# Shaping a nanobody against a DUF2007 domain

The surface this nanobody covers is formed by a strand near the target's N terminus, the helix that follows it, and a later helix running into the C-terminal tail. The target is a DUF2007 domain-containing protein from a termite gut metagenome, and the sequence may be just one domain of it.

Target: MIEVFSGFSWEAELVKGLLESTGIASMLKTGNLGSILPSSANNVVTVMVSEENYHSAMTVIRSQNVSL

Starting nanobody (VHH): DVQLVESGGGLVQAGGSLRVSCAASGRTSDIYTVGWFRQAPGKEREFVAAIRVLFDSTYYADSVKGRFTISRDSAKNTVYLQMNSLKPEDTAVYYCAAMDDLLYYSLDYEGEYDYWGQGTQVTVSS

The predicted pose of the binder on its target:
Amino acid sequence: MIEVFSGFSWEAELVKGLLESTGIASMLKTGNLGSILPSSANNVVTVMVSEENYHSAMTVIRSQNVSL
Amino acid sequence: DVQLVESGGGLVQAGGSLRVSCAASGRTSDIYTVGWFRQAPGKEREFVAAIRVLFDSTYYADSVKGRFTISRDSAKNTVYLQMNSLKPEDTAVYYCAAMDDLLYYSLDYEGEYDYWGQGTQVTVSS
């Protein structure tokens, strides 16, 4: 499994729903990956996909057209 | 290779309002998170606000909630910080910063941000 998005739980749920609506299975993972960070108050939820689906998942996420 | 340029700083009376801008240029297609930080004289740089552009979600430091609003204009590759009800304590150099990834551990930690502007001075007189 490989990470494709991090965010608040509501954002991660939306990304998971989007991926699954296009036929890409995904999982949510909770917790901080960097335990040494000084400000770890934000709970981050990460969306995970299989490695074979990585590029398809990234294409779907990026097609939401919301880069700066 | 992203460049960030802040503008809109200046002198304002307490209780007043000011909007600062962060214009992004270069390889902006991978920028999904923009944050504002500030540094007052003799203090460490502190987080102010961030916006994540995928859903336009916003996050604020407790000291500015209800007074400051972060927003963006995707047509101009620009992020704004609208500062209302300004206090002398808000006097600082304001920096915009950006992450070049969809992944992060903490929005309010300056070490997560890869690109930084040069800053714009905001001075609030009493």

Every structure and every change in binding here comes from computation, not experiment. Residues are numbered sequentially along each chain, without an antibody numbering scheme. All mutations are in the binder, and each trial is compared with its parent, the best design so far.

## Trial 1

Might changing phenylalanine 55 to aspartate and tyrosine 59 to valine be expected to weaken binding?

Result: Yes, much poorer binding is expected. In the parent's CDR2 loop, Phe55 lies against target Trp10, Glu11, Leu14 and Val15, while Tyr59 meets target Phe8. The variant cannot be placed reliably. Aspartate plausibly suits this largely hydrophobic patch badly, especially beside a glutamate.

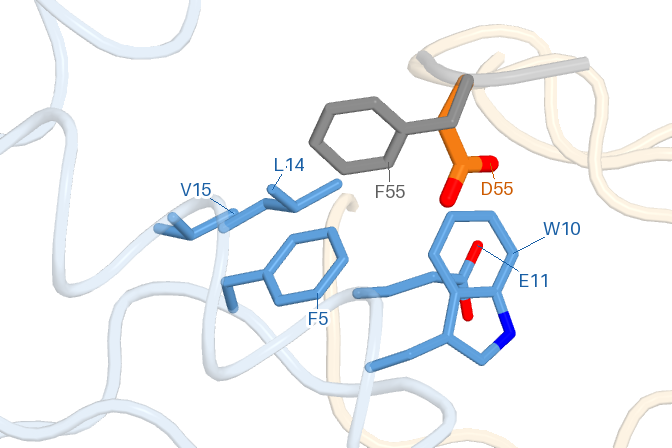
Phenylalanine 55 to aspartate, overlaid on the parent's pose near target Trp10, Glu11 and Leu14, with the old side chain gray, the new one orange and target residues blue. Here and below, any dashes link polar atoms that lie close in one sampled model; the text goes by what most predictions agree on, which may be fewer bonds.

## Trial 2

Is changing threonine 28 to lysine and phenylalanine 55 to asparagine expected to increase affinity?

Result: No; a large decrease is expected, with no dependable pose. Thr28, in CDR1, only grazes target Ser67 and Leu68, so suspicion falls on position 55. Asparagine is uncharged, but probably too small and polar to replace the ring.

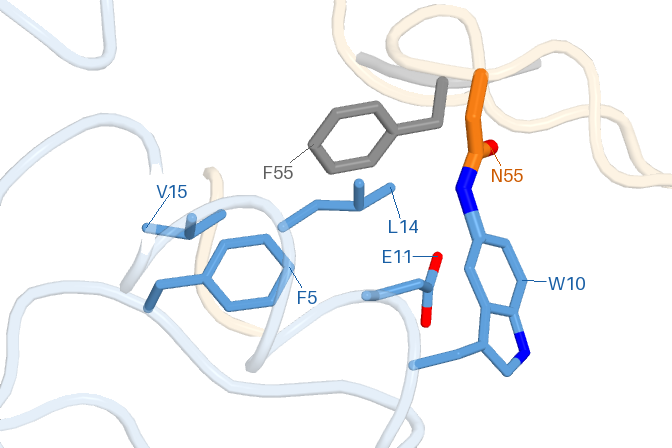
Phenylalanine 55 to asparagine, beside target Trp10, Leu14 and Val15.

## Trial 3

Does predicted binding rise after changing serine 29 to isoleucine and leucine 103 to methionine?

Result: No, it falls, and the pose becomes uncertain. Ser29 merely brushes target Ser67, whereas Leu103, in CDR3, rests on the target strand at Glu3, Phe5 and Ser6. Flexible methionine may fit there less well, though the isoleucine could also be responsible.

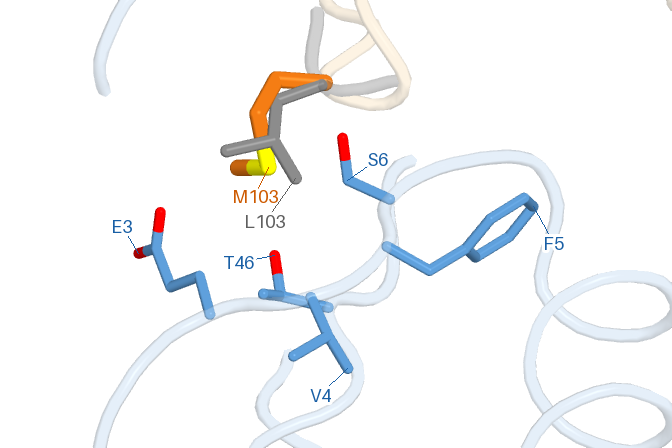
Leucine 103 to methionine, beside target Glu3, Phe5 and Ser6.

## Trial 4

What's the likely effect of changing aspartate 108 to serine and tyrosine 109 to asparagine?

Result: Likely no real change in binding, so the parent stays. CDR3 position 108 trades faint contact with target Ser39 and Asn42 for faint contact with Leu37. Neither residue at 109 touches the target consistently, so there seems little to lose.

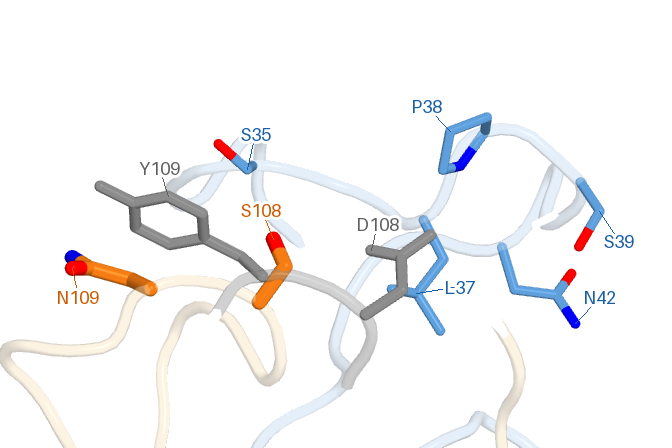
Aspartate 108 to serine and tyrosine 109 to asparagine, with target Leu37, Ser39 and Asn42.

## Trial 5

What does changing threonine 28 to isoleucine and serine 29 to threonine do to predicted binding?

Result: It leaves binding about the same, and neither mutation is kept. Both original residues skim the target's tail. Afterward, Ile28 just reaches target Leu68 and Thr29 makes no lasting contact, so the added hydrophobic bulk apparently goes unused.

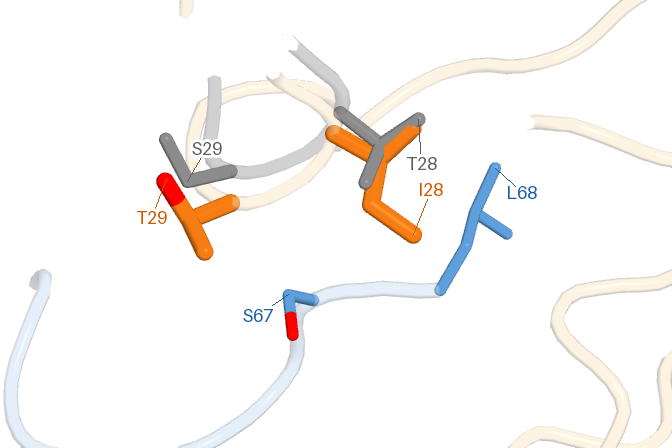
Threonine 28 to isoleucine and serine 29 to threonine, near target Ser67 and Leu68.

## Trial 6

Might the variant with phenylalanine 55 to leucine and leucine 107 to methionine be expected to bind more poorly?

Result: Yes, poorer binding is expected, and its placement is unclear. Leu107 hardly reaches target Asn42 in the parent. If position 55 is the cause, hydrophobicity alone is not enough, and the target helix may prefer a flat ring.

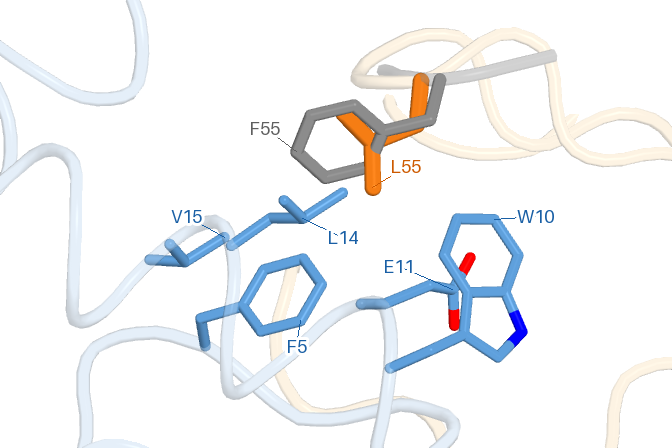
Phenylalanine 55 to leucine, beside target Trp10, Leu14 and Val15.

## Trial 7

Is changing arginine 52 to tyrosine and valine 53 to isoleucine expected to increase affinity?

Result: No; a decrease is expected. In the parent's CDR2, Arg52 hydrogen-bonds to the backbone of target Ser6, and Val53 touches target Ser67. No trustworthy pose emerges for the variant, but rigid tyrosine may be unable to reproduce arginine's bond.

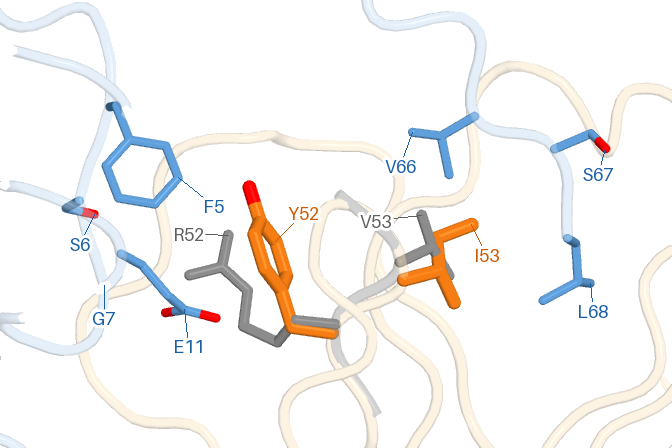
Arginine 52 to tyrosine and valine 53 to isoleucine, with target Ser6, Glu11 and Ser67.

## Trial 8

Does predicted binding rise after changing isoleucine 31 to asparagine and serine 106 to glutamine?

Result: No, it falls sharply, leaving the pose unresolved. Ile31, in CDR1, leans on target Leu68, while Ser106 has no regular partner on the target. Making a hydrophobic contact polar is the readier explanation, although glutamine could disturb CDR3.

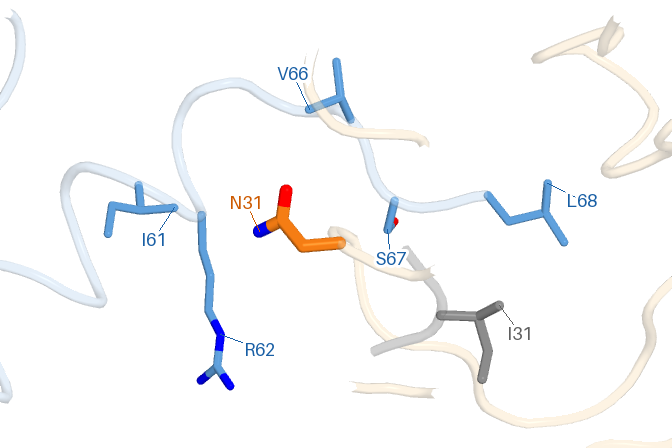
Isoleucine 31 to asparagine, overlaid on the parent's pose near target Val66, Ser67 and Leu68.

## Trial 9

What's the likely effect of changing leucine 102 to aspartate and leucine 103 to threonine?

Result: Likely a loss in binding, with no settled pose. Both leucines cover target Phe5. Leu102 also meets target Met58 and forms a backbone-to-backbone hydrogen bond with target Ser6. Smaller, polar side chains probably leave this hydrophobic surface poorly covered.

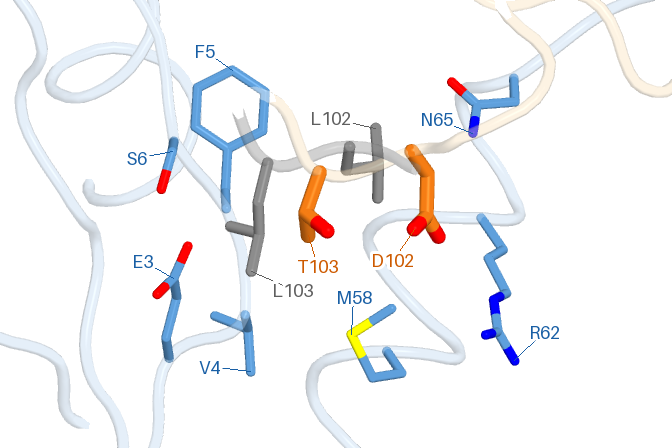
Leucine 102 to aspartate and leucine 103 to threonine, with target Phe5, Ser6 and Met58.

## Trial 10

What does changing arginine 52 to asparagine and leucine 102 to glutamine do to predicted binding?

Result: It impairs binding, and the variant's position is in doubt. Asparagine may be too short to reach the backbone of target Ser6, while glutamine brings a polar amide to target Phe5 and Met58. Either could explain the loss.

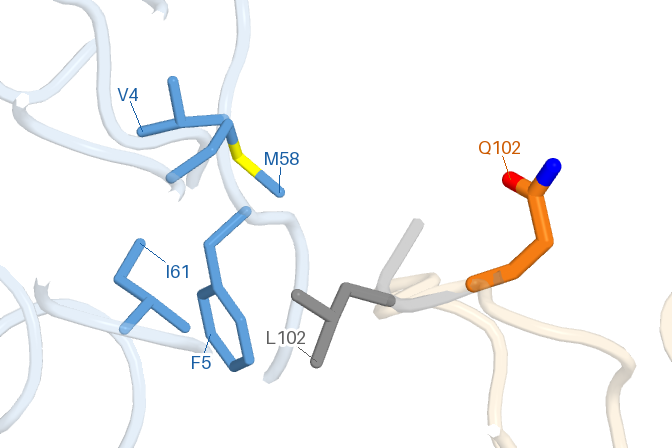
Leucine 102 to glutamine, near target Phe5, Met58 and Ile61.

## Trial 11

Might changing phenylalanine 55 to arginine and serine 57 to tyrosine be expected to weaken binding?

Result: Yes, poorer binding is expected, without a reliable pose. The parent's Ser57 sits against target Trp10 and hydrogen-bonds to target Glu11. Tyrosine may crowd that spot, and arginine, despite the nearby negative charge, probably replaces the ring at 55 poorly.

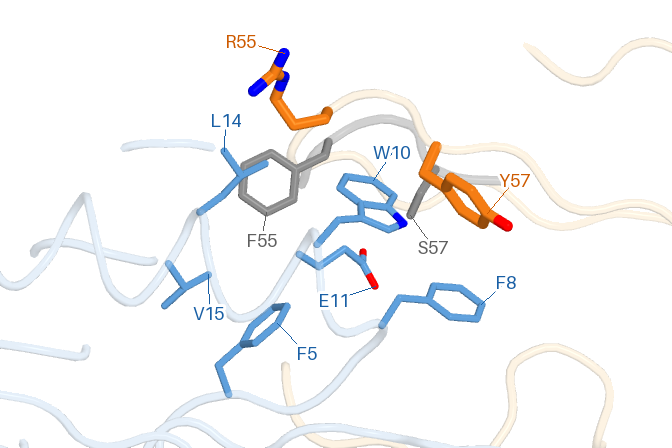
Phenylalanine 55 to arginine and serine 57 to tyrosine, with target Phe8, Trp10 and Glu11.

## Trial 12

Is changing valine 53 to tryptophan and phenylalanine 55 to arginine expected to increase affinity?

Result: No; a decrease is expected, and again the pose is uncertain. Tryptophan may be too bulky where Val53 meets target Ser67. Arg55 has now fared poorly with different partners, which casts suspicion on it without isolating it.

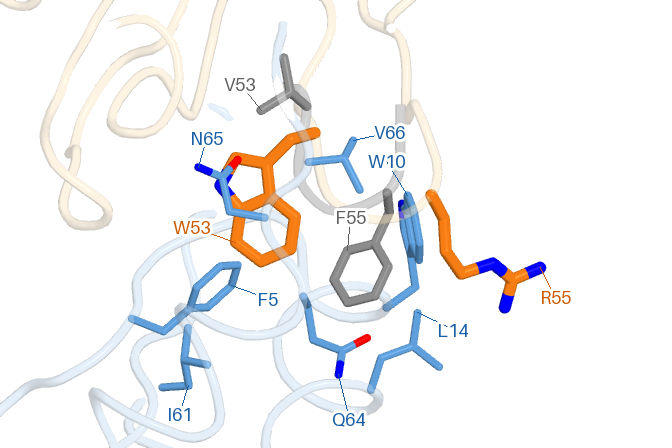
Valine 53 to tryptophan and phenylalanine 55 to arginine, with target Trp10, Leu14 and Val66.

## Trial 13

Does predicted binding rise after changing phenylalanine 55 to tyrosine and tyrosine 59 to threonine?

Result: Yes, it rises, and this variant becomes the parent. Tyr55 keeps the ring's contacts with target Trp10, Glu11, Leu14 and Val15. Thr59 only skims target Phe8 and Ser40, but binder Ser57 now meets Phe8, and binder Val53 reaches target Leu68. CDR2 may be settling more snugly, though neither mutation can be credited alone.

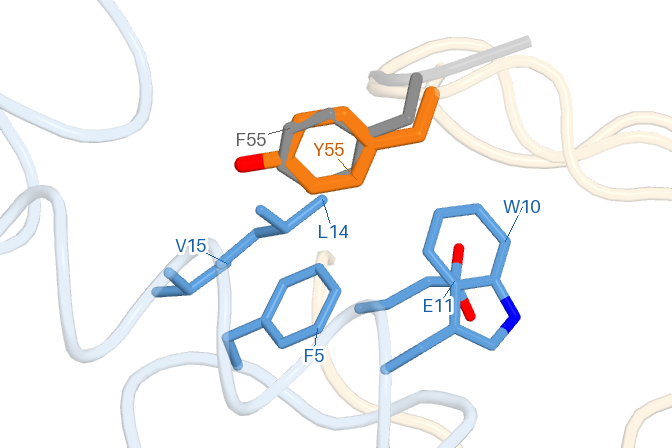
Phenylalanine 55 to tyrosine, beside target Trp10, Glu11, Leu14 and Val15.

## Trial 14

What's the likely effect of changing tyrosine 55 to tryptophan and leucine 102 to valine?

Result: Likely a large loss in binding, with no convincing pose. Both mutations alter size at close contacts. Tryptophan may overfill the site on the target helix, while valine may fall short of target Phe5, Met58 and Ile61, which Leu102 reaches in this parent.

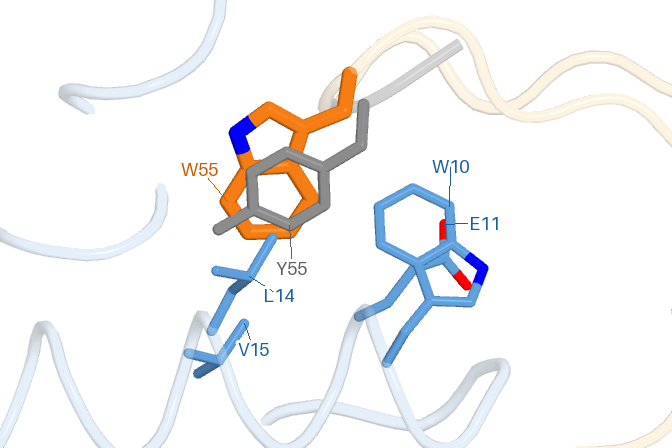
Tyrosine 55 to tryptophan, beside target Trp10, Glu11, Leu14 and Val15.

## Trial 15

What does changing tyrosine 55 to valine and serine 106 to asparagine do to predicted binding?

Result: It impairs binding greatly, and the variant cannot be positioned with confidence. Ser106 has only glancing contact with target Leu37, Ser40 and Ala41. Valine probably cannot span the patch that Tyr55 covers, although enlarging residue 106 may also matter.

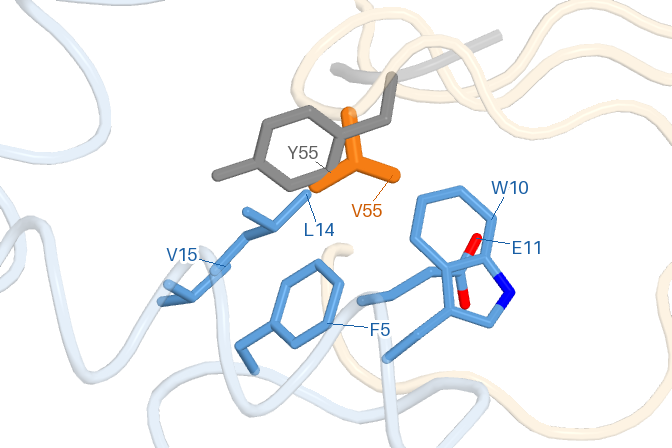
Tyrosine 55 to valine, beside target Trp10, Leu14 and Val15.

## Trial 16

Might the variant with serine 29 to threonine and tyrosine 105 to histidine be expected to bind more poorly?

Result: Yes, poorer binding is expected. Ser29 grazes target Asn65, and Thr29 also brushes Val66 and Ser67. Tyr105, in CDR3, rests on target Leu37, whereas His105 has no stable contact. Binder Leu103 loses target Val4, although binder Arg52 gains a salt bridge to target Glu11. Thr29 was tolerated in trial 5, which tentatively points to the histidine.

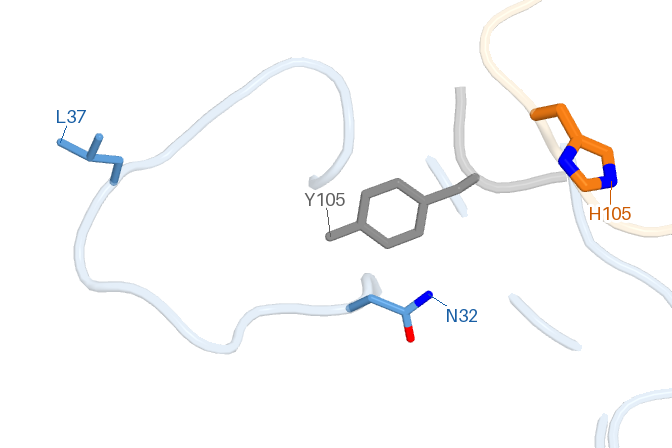
Tyrosine 105 to histidine, near target Asn32 and Leu37.

## Trial 17

Is changing tyrosine 105 to aspartate and aspartate 108 to phenylalanine expected to increase affinity?

Result: Yes, an increase is expected, and both mutations carry forward. Asp105 only brushes target Leu33 and Leu37, so firm contact with Leu37 appears dispensable. Position 108 moves from skimming target Pro38 and Ser40 to skimming Leu37. These light contacts do not explain the gain.

Elsewhere, binder Tyr32 gains contact with target Arg62 and a hydrogen bond to its backbone, and binder Arg52 meets target Phe5. Meanwhile, Tyr55 loses target Val15, and Leu103 loses target Glu3 and Val4. The benefit may come from this shift in seating.

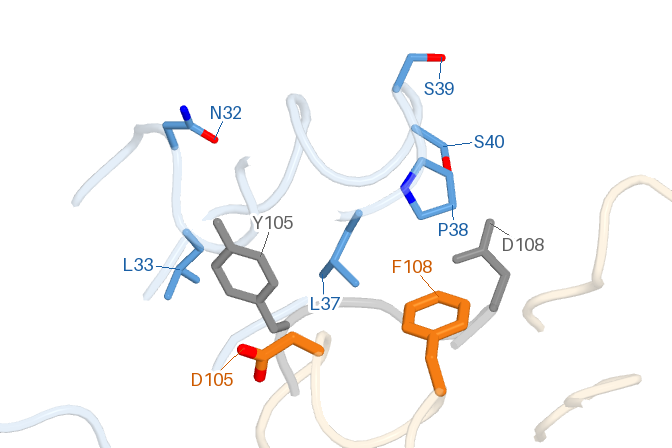
Tyrosine 105 to aspartate and aspartate 108 to phenylalanine, with target Leu33, Leu37, Pro38 and Ser40.

## Trial 18

Does predicted binding rise after changing methionine 99 to glycine and aspartate 101 to serine?

Result: Yes, it rises, and both mutations are kept. Neither original residue holds a contact with the target, nor does Gly99, and Ser101 just reaches target Arg62. Binder Leu102 gains contact with target Met58, while binder Val79 loses target Leu68 and binder Asp100 loses its salt bridge to Arg62. Smaller residues may let CDR3 settle differently, but the contacts leave the cause uncertain.

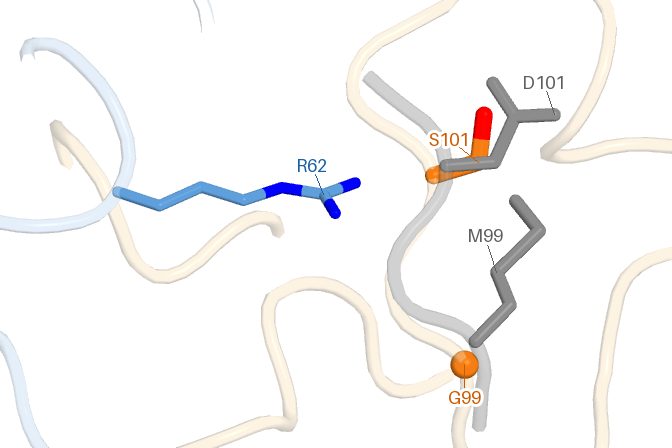
Methionine 99 to glycine and aspartate 101 to serine, with target Arg62.

## The best design

The variant from trial 18 is the best overall, with a confidently modelled interface and far better predicted binding than the start. It carries Tyr55, Thr59, Gly99, Ser101, Asp105 and Phe108.

Final nanobody: DVQLVESGGGLVQAGGSLRVSCAASGRTSDIYTVGWFRQAPGKEREFVAAIRVLYDSTTYADSVKGRFTISRDSAKNTVYLQMNSLKPEDTAVYYCAAGDSLLYDSLFYEGEYDYWGQGTQVTVSS

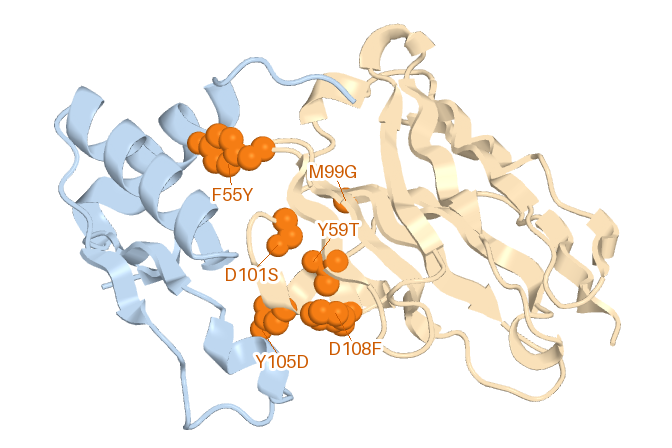
The final complex, with the target pale blue, the binder pale orange and side chains that differ from the start as orange spheres.

## What this target wants

Because the mutations come in pairs, preferences at single positions are inferences.

Against the target helix at Trp10, Glu11, Leu14 and Val15, the predictions favor tyrosine or phenylalanine at binder position 55. Variants with charged, small polar, aliphatic or larger residues there all lose predicted binding. Nearby, they favor a small Ser57, which hydrogen-bonds to Glu11, and a long, positive Arg52, which reaches both Glu11 and the backbone of target Ser6.

Along the target strand, they favor leucines at binder positions 102 and 103 over Phe5, with Leu102 extending to target Met58 and Ile61. Binder Leu102 and Tyr104 make backbone hydrogen bonds with target Ser6, and Tyr104 also covers target Gly7, Phe8 and Val44. Shortening the leucines or making them polar is disfavored.

Around target Arg62 and the tail, the final model uses binder Tyr32 and the largely hydrophobic Val34, Val53 and Leu54, and the predictions argue against making Ile31 polar. Room for improvement appears to lie in conservative change at position 55 and in peripheral residues that may adjust how the loops sit, while the central hydrophobic contacts and backbone bonds stay intact.